Changing a minibinder against adenylate kinase

The target is adenylate kinase from the Terrabacteria group.

Target sequence: MMHVILIGPQGSGKGTQSERIRSQLNLTSIATGELFRSAIKDGTELGKQIQLIYDRGELIPDHLTVALVEERIANLAREQERGSPLVGALYDGFPRTYGQADALDRLLADRGEAVTSVIAIDVPRETLMRRLAGRRVCAVCGRVYNVDFDPPTIDAVCDTCRGPVLQRADDTQEAVGKRLDLYELETAPLVERYAEEGILTRVDGDRVIDSVTDAIVAAIQERIPVVATRGR

Starting binder sequence: QKKITKEELYEDFSKLAVIIVVDEDDNDKDYEEIYGEFVNLFKAYGMDQETISKKFQKLILKFKNGEISPEEMFELLL

Co-folded model of the target and the binder:
Amino acid sequence: MMHVILIGPQGSGKGTQSERIRSQLNLTSIATGELFRSAIKDGTELGKQIQLIYDRGELIPDHLTVALVEERIANLAREQERGSPLVGALYDGFPRTYGQADALDRLLADRGEAVTSVIAIDVPRETLMRRLAGRRVCAVCGRVYNVDFDPPTIDAVCDTCRGPVLQRADDTQEAVGKRLDLYELETAPLVERYAEEGILTRVDGDRVIDSVTDAIVAAIQERIPVVATRGR
Amino acid sequence: QKKITKEELYEDFSKLAVIIVVDEDDNDKDYEEIYGEFVNLFKAYGMDQETISKKFQKLILKFKNGEISPEEMFELLL
């Protein structure tokens, strides 16, 4: 089973590239935000534990995040046994810490597997700031727009529900700058780890979408042992 | 007549609050879903949507930063 990690800050295009890469390479998404949401809404055992810890005012421990990821990987393996064409997972937002990276490595090693490739999407800070400052949201339905590259058809009016389209309070330059500073501080050790392991590829994310997708796909395919049976 | 009680409203609010806190990626698709659920929940309690939206946008950053508790955010929304 193939395991690919995407690393990139908000505004890097990580979400867009995740969708495109998953479609082209038959990968499922492992995104921690979605895993938390599903567990809590469905009332699973892990979701109940997370809710109880939160209700007590405690921080959610890393081992619960890792347990959600392990559960998702186990479900993927069962889907493959039942004939799913999925060949692996694309990790978005996990791991975020050195400890989570250690836990993922152990989890995969217990299955005879490893992280195949890590893609760091590099975008200049100025471009990230502009992309995030241009974000707008519908006050009624929450649909997201960007004034520069995905604007509503009628200025400040939602295409879906005709509600007002406004800037989020946390998309000011000051708020965005703080988030990007924290992201860089938290992510640098992780990037260095994967670079030392020789599985990191840096991709220029300040290019047209198709070029970024092509670069990511090429980097992933370079690390897959190819025993091609096509035309042989 | 309201179809949900204040206690039922808080219970569902608490689930959304946990999701907001644990979702560090804050991607646009997740934001759209969470925002919509939030607005629909308080509308079902009988609040005006424009009021909910203004309060949510004012309070969400403070909540995510830990400056206000889930209980404080809930009371300020009402």

All structures here are computed models, and the binding outcomes are predictions drawn from them rather than measurements.

1. Introduced into the starting binder, our reference, D25L and Q49V give a lower predicted affinity. Loop residue Asp25 forms salt bridges with target Lys14 and Arg96, while Gln49 in helix 3 rests against target Val140. Leucine cannot pair with those charges, a plausible cost, but the variant cannot be placed reliably enough to check.

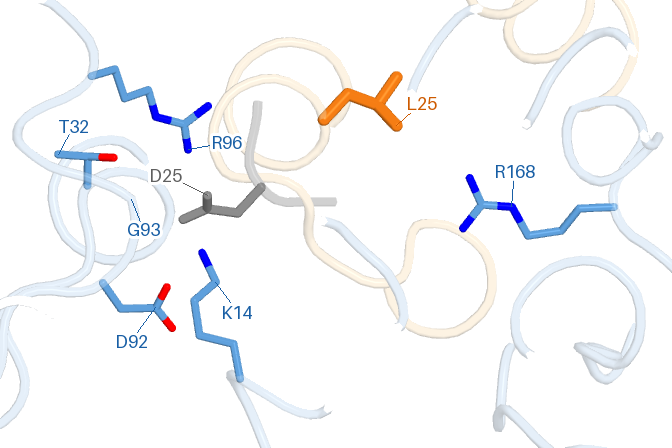
D25L overlaid on the reference pose near target Lys14, Asp92 and Arg96, with the old side chain gray, the new one orange and target residues blue. In every panel, a dashed line is a polar contact in that particular model; the description keeps to bonds found in a majority of the models.

2. Here's the takeaway for K29H, E32N and K64S: predicted binding deteriorates. In helix 2, Lys29 pairs with target Glu19, and Glu32 lies against target Arg143 and Val144, hydrogen-bonding to the latter's backbone. Lys64 in helix 3 sits near target Arg168, a like charge. The variant's placement is uncertain, but disturbing the helix 2 contacts may outweigh any relief from repulsion.

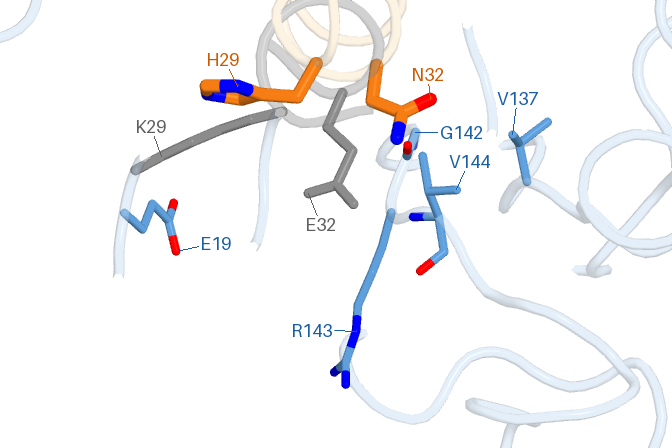
E32N and K29H overlaid on the reference pose near target Glu19, Arg143 and Val144.

3. On this prediction, K15R and S53D would make binding weaker. Lys15 in helix 1 leans on target Ile40, and Ser53 in helix 3 hydrogen-bonds to the backbone of target Ala139. Aspartate lacks serine's hydroxyl donor and may fit poorly there, though no dependable model of the complex emerges.

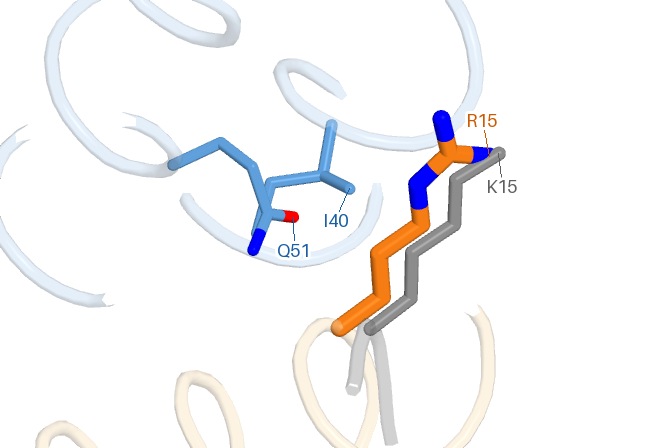
K15R near target Ile40 and Gln51.

4. With E24K and D28L, the binder's modeled affinity is compromised. Loop residue Glu24 pairs with target Arg96, and Asp28 in helix 2 with target Arg135. The new contacts are unresolved, but removing both acids and bringing a positive charge toward arginine probably suits this basic surface badly.

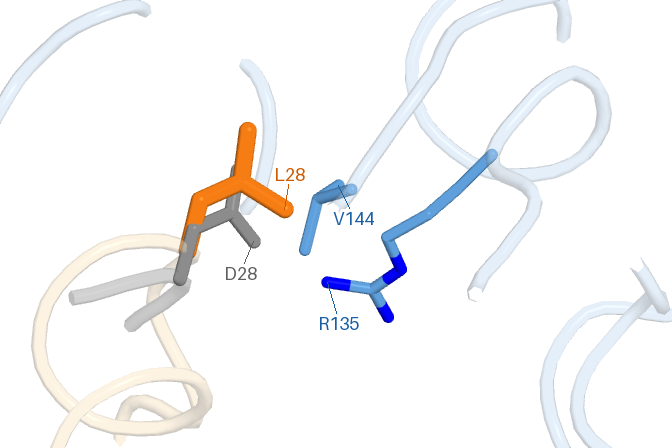
D28L near target Arg135 and Val144.

5. For Y31R and K64Y, the takeaway is that predicted binding declines. Tyr31 in helix 2 lies against target Val137 and Arg168, and Lys64 is also near that arginine. Arg31 would replace a broad ring with a repelling charge, although this is only an inference, since the variant finds no convincing position.

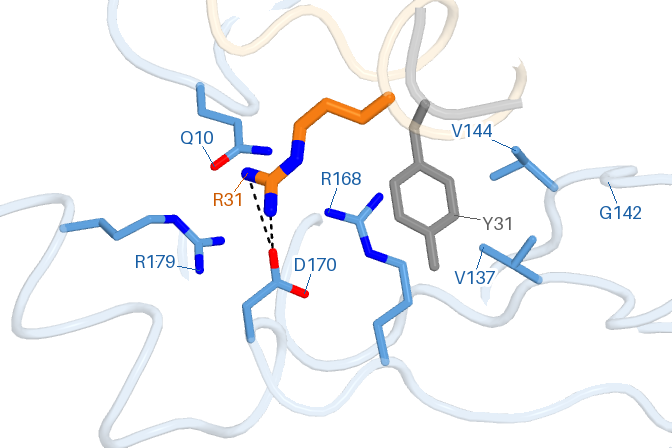
Y31R near target Val137, Val144 and Arg168.

6. By this prediction, K15R, A17M and E32L would weaken binding. In helix 1, Lys15 touches target Ile40 and Ala17 touches target Tyr54. Leucine cannot make Glu32's side-chain hydrogen bond to the target backbone, and methionine may crowd the tyrosine. Again the placement is too uncertain to tell, and the reference remains the starting design.

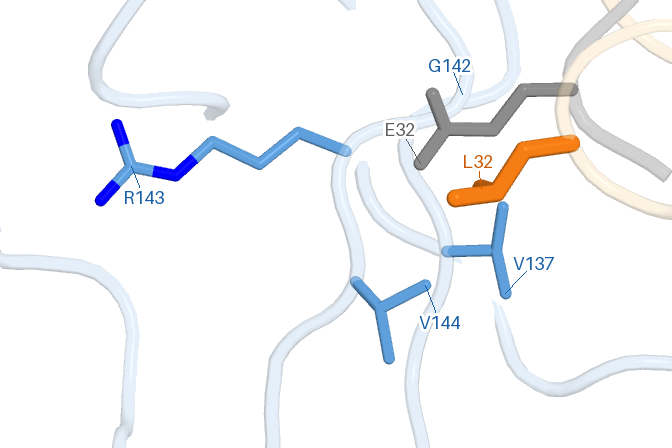
E32L near target Gly142, Arg143 and Val144.

7. Introduced into the binder, E24Q and Y31W give an improved predicted affinity. Gln24 still lies against target Arg96 without the salt bridge, so that pairing appears dispensable. Trp31 keeps target Val137 and Arg168 and also reaches Val144, suggesting that a larger ring suits this patch. Both changes enter the reference.

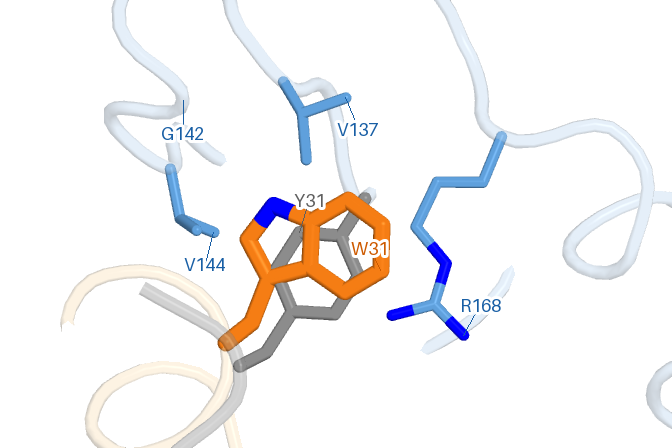
Y31W near target Val137, Val144 and Arg168.

8. The takeaway for I34T and Q57F: predicted binding improves greatly. In helix 2, Ile34 only grazes target Arg37, whereas threonine's hydroxyl hydrogen-bonds to it. In helix 3, Gln57 rests on target Ala139, while phenylalanine also spreads over Val137, Leu166 and Arg168. Covering that largely nonpolar surface could explain much of the gain, though the changes are not separated. Both are carried forward.

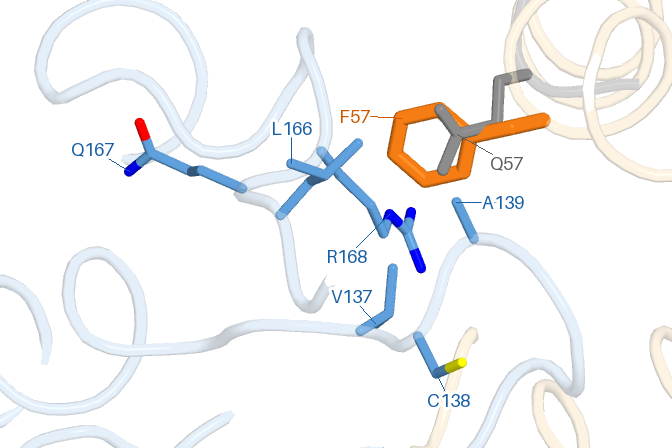
Q57F near target Val137, Ala139, Leu166 and Arg168.

9. On this prediction, V18L and V22A in helix 1 would leave binding about the same. Leu18 adds target Ile50 and Gln51 to valine's contacts with Ile40 and Tyr54. Ala22 keeps target Phe36 but loses Ile60. The gain and loss may cancel, and the reference is unchanged.

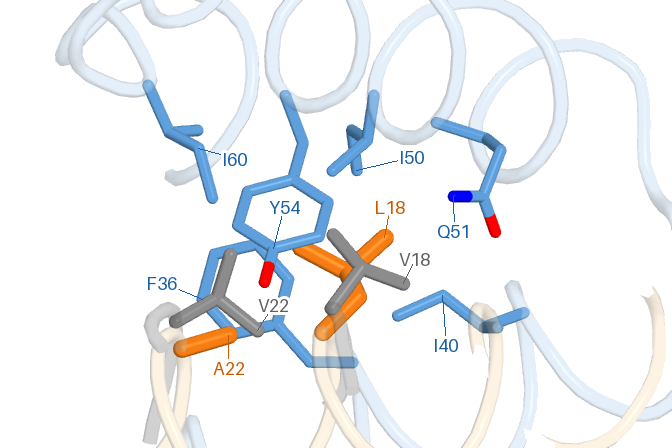
V18L and V22A near target Phe36, Ile40, Ile50, Tyr54 and Ile60.

10. Together, V18L and D30L give the binder a higher modeled affinity. Leu18 again extends valine's reach, now touching target Ile50, Gln51 and Ile60 as well. In helix 2, Asp30 by this stage hardly meets target Arg37, whereas leucine settles against it and Gly33. Closer nonpolar packing probably helps, and both leucines join the reference.

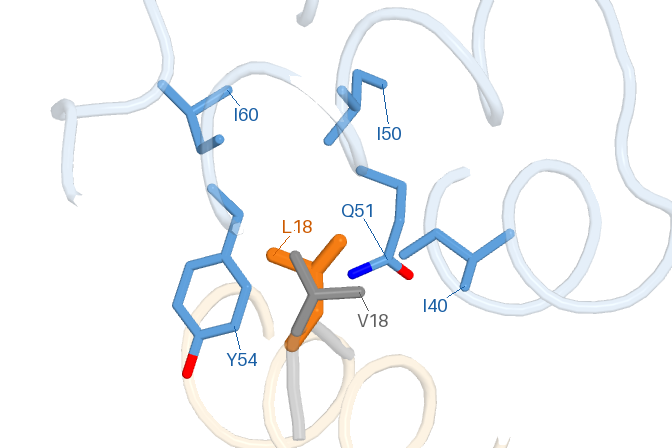
V18L near target Ile40, Ile50, Gln51, Tyr54 and Ile60.

11. Here's the takeaway for S14K and K64L: predicted binding deteriorates sharply. Ser14 in helix 1 hydrogen-bonds to target Gln51 and Asp55, and Lys64 lies against target Arg168 despite their like charges. Neither replacement holds a lasting contact, and the binder sits differently on the target. The small serine may help set its position, but either change could be responsible.

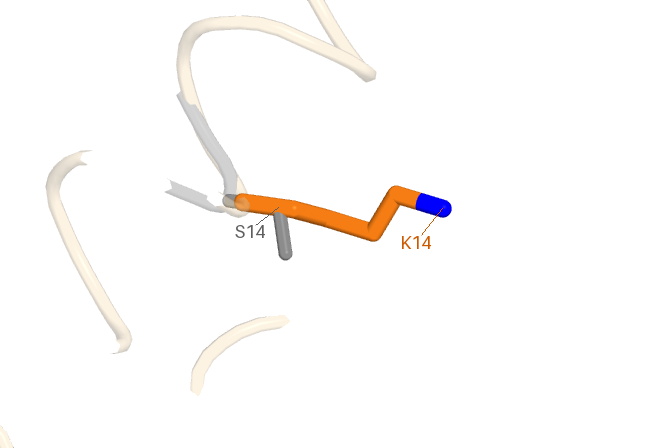
S14K with the old binder overlaid on the new pose, where no target residue is near enough to draw.

12. By this prediction, D28Y and L30K would make binding much weaker. Tyr28 touches target Arg135 and Val144 but loses aspartate's salt bridge to the arginine. Lys30 trades leucine's packing on target Gly33 and Arg37 for a salt bridge with Glu34. Binder Asp25 also loses its pairing with target Arg96. The new charge pair apparently cannot repay these losses.

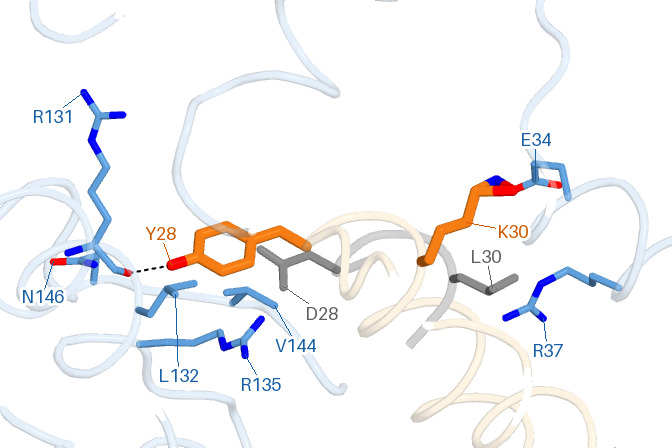
D28Y and L30K near target Glu34, Arg37, Arg135 and Val144.

13. Introduced into the binder, D25N and E32D give a reduced predicted affinity. Neutral Asn25 escapes repulsion from target Asp92 but gives up the salt bridge to Arg96. The shorter Asp32 loses glutamate's hold on target Arg143 and Val144, and binder Asp26 loses its bridges to target Arg135 and Arg168. Even conservative changes seem costly where charge and reach matter.

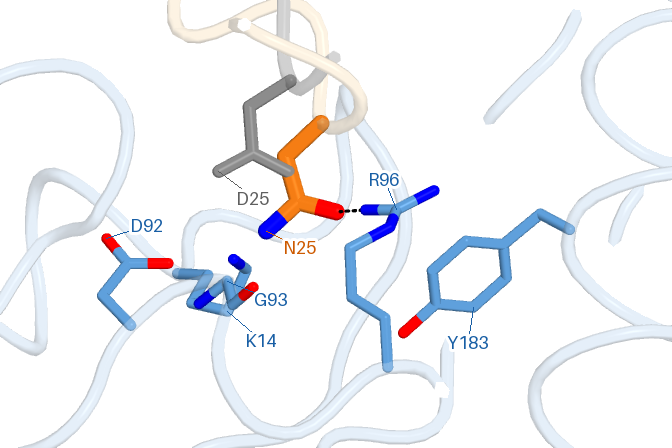
D25N near target Lys14, Asp92 and Arg96.

14. For V22A, Y35F and E50I, the takeaway is that predicted binding improves. Ala22 keeps target Phe36. In helix 2, Phe35 stays on target Ala139 and Gly142 but loses Cys141 and tyrosine's hydrogen bond to the Ala139 backbone. In helix 3, Glu50 has no stable partner, whereas isoleucine meets target Val140 and Pro164. That nonpolar contact is a plausible source of the gain, though it is not isolated. All three enter the reference.

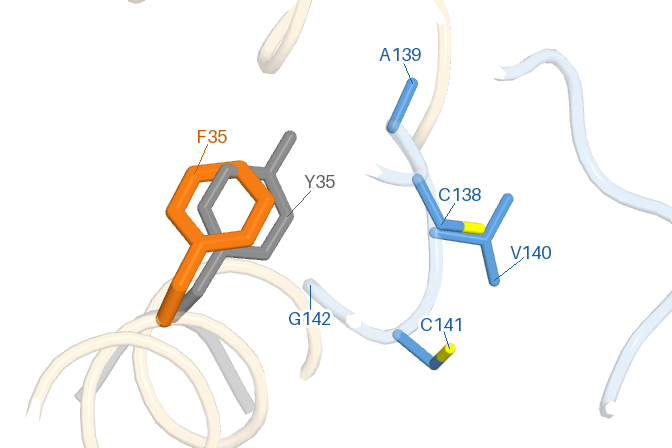
Y35F near target Ala139, Cys141 and Gly142.

15. On this prediction, S14Y and K54E would make binding weaker. Tyr14 hydrogen-bonds to target Gln51 and Asp55, as serine does, and adds packing on both and on Tyr54. In helix 3, Lys54 rests on target Leu166, which glutamate scarcely reaches. That loss may matter, or tyrosine may be too bulky despite its extra contacts.

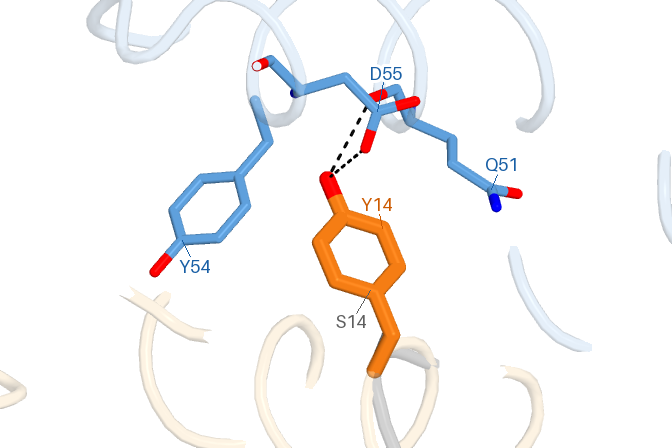
S14Y near target Gln51, Tyr54 and Asp55.

16. With Y10F and E32L, the binder's modeled affinity falls. Tyr10 in helix 1 only brushes target Asp55, and phenylalanine makes no lasting contact. Leu32 touches target Gly142 but loses Arg143, Val144 and the hydrogen bond to the backbone. This seems the likelier cause, as every trial replacing Glu32 has fared worse, though always alongside other changes.

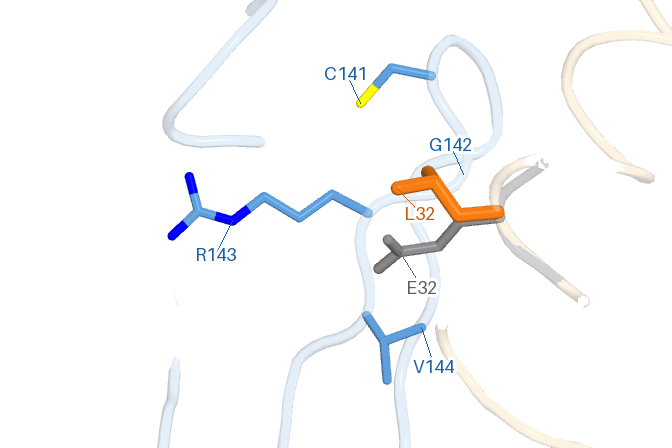
E32L near target Gly142, Arg143 and Val144.

17. The takeaway for L18V and F57Q, which restore the starting residues: predicted binding deteriorates greatly. Val18 loses target Ile50 and Gln51. Gln57 only skims the patch that phenylalanine covers, and the backbone hydrogen bond to target Ala169 disappears. This supports the value of larger nonpolar side chains at these positions, taken together.

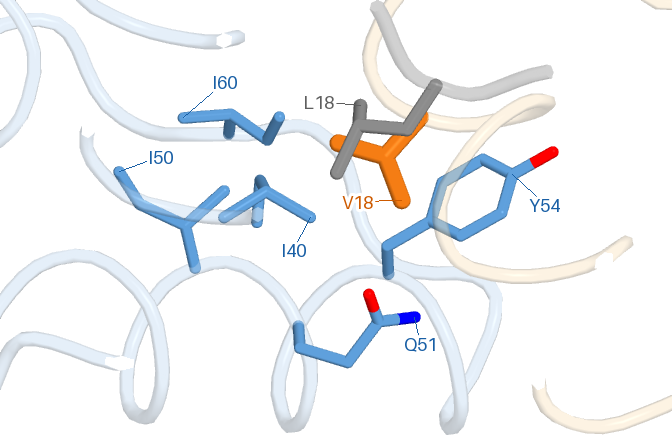
L18V near target Ile40, Ile50, Gln51 and Tyr54.

18. By this prediction, I19Y and E37R would weaken binding. In helix 1, Ile19 fits against target Arg37, Ile40 and Lys41, while tyrosine keeps only Arg37. In helix 2, Glu37 forms salt bridges with target Arg37 and Lys41; arginine makes no lasting contact and is probably repelled. Binder Leu18 and Ala22 lose packing too, and the reference stands.

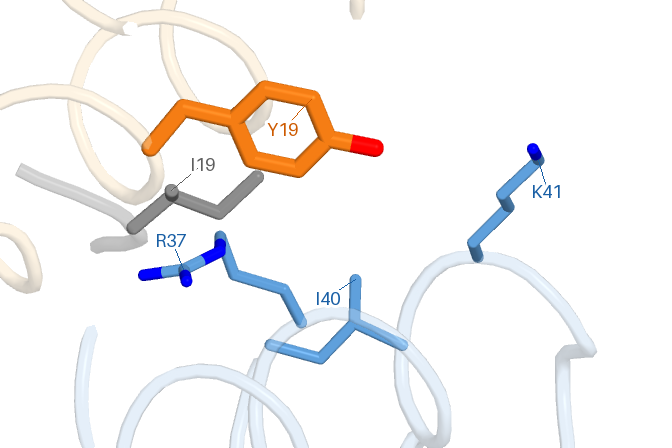
I19Y near target Arg37, Ile40 and Lys41.

The best design comes from trial 14 and is predicted to bind far better than the start. It carries V18L, V22A, E24Q, D30L, Y31W, I34T, Y35F, E50I and Q57F.

Final binder sequence: QKKITKEELYEDFSKLALIIVADQDDNDKLWEETFGEFVNLFKAYGMDQITISKKFFKLILKFKNGEISPEEMFELLL

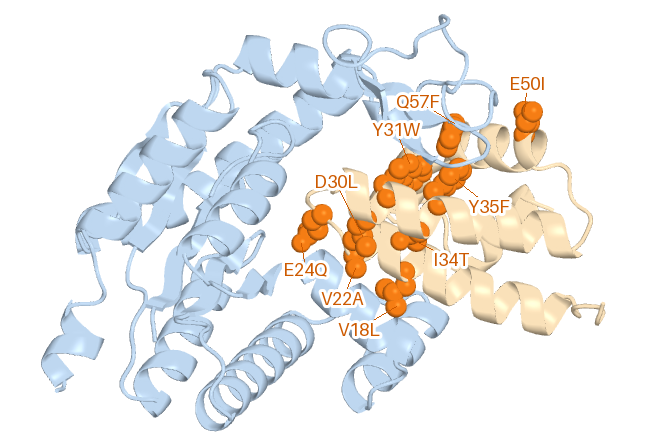
The whole final complex, with the target pale blue, the binder pale orange and side chains that differ from the start as orange spheres.

The predictions favor nonpolar side chains on two target surfaces. Binder Leu18 and Ile19 cover the helical patch around target Ile40, with Leu18 reaching Ile50 and Tyr54, and Leu30 lies nearby against target Gly33 and Arg37. Across the region of target Val137, Ala139, Val140 and Leu166, they favor aromatic rings at binder positions 31, 35 and 57 and isoleucine at 50.

They also favor acids facing the target's basic residues: Asp25 toward Lys14 and Arg96, Asp26 and Asp28 toward Arg135, and Glu37 toward Arg37 and Lys41. Binder position 32 appears to need glutamate's reach to the target Val144 backbone, and small hydroxyl side chains suit positions 14 and 53. The modeled results argue against neutralizing or shortening these acids, enlarging Ser14, or putting positive charge at binder positions 24, 30, 31 or 37. Because every trial combines changes, each single-position preference remains an inference.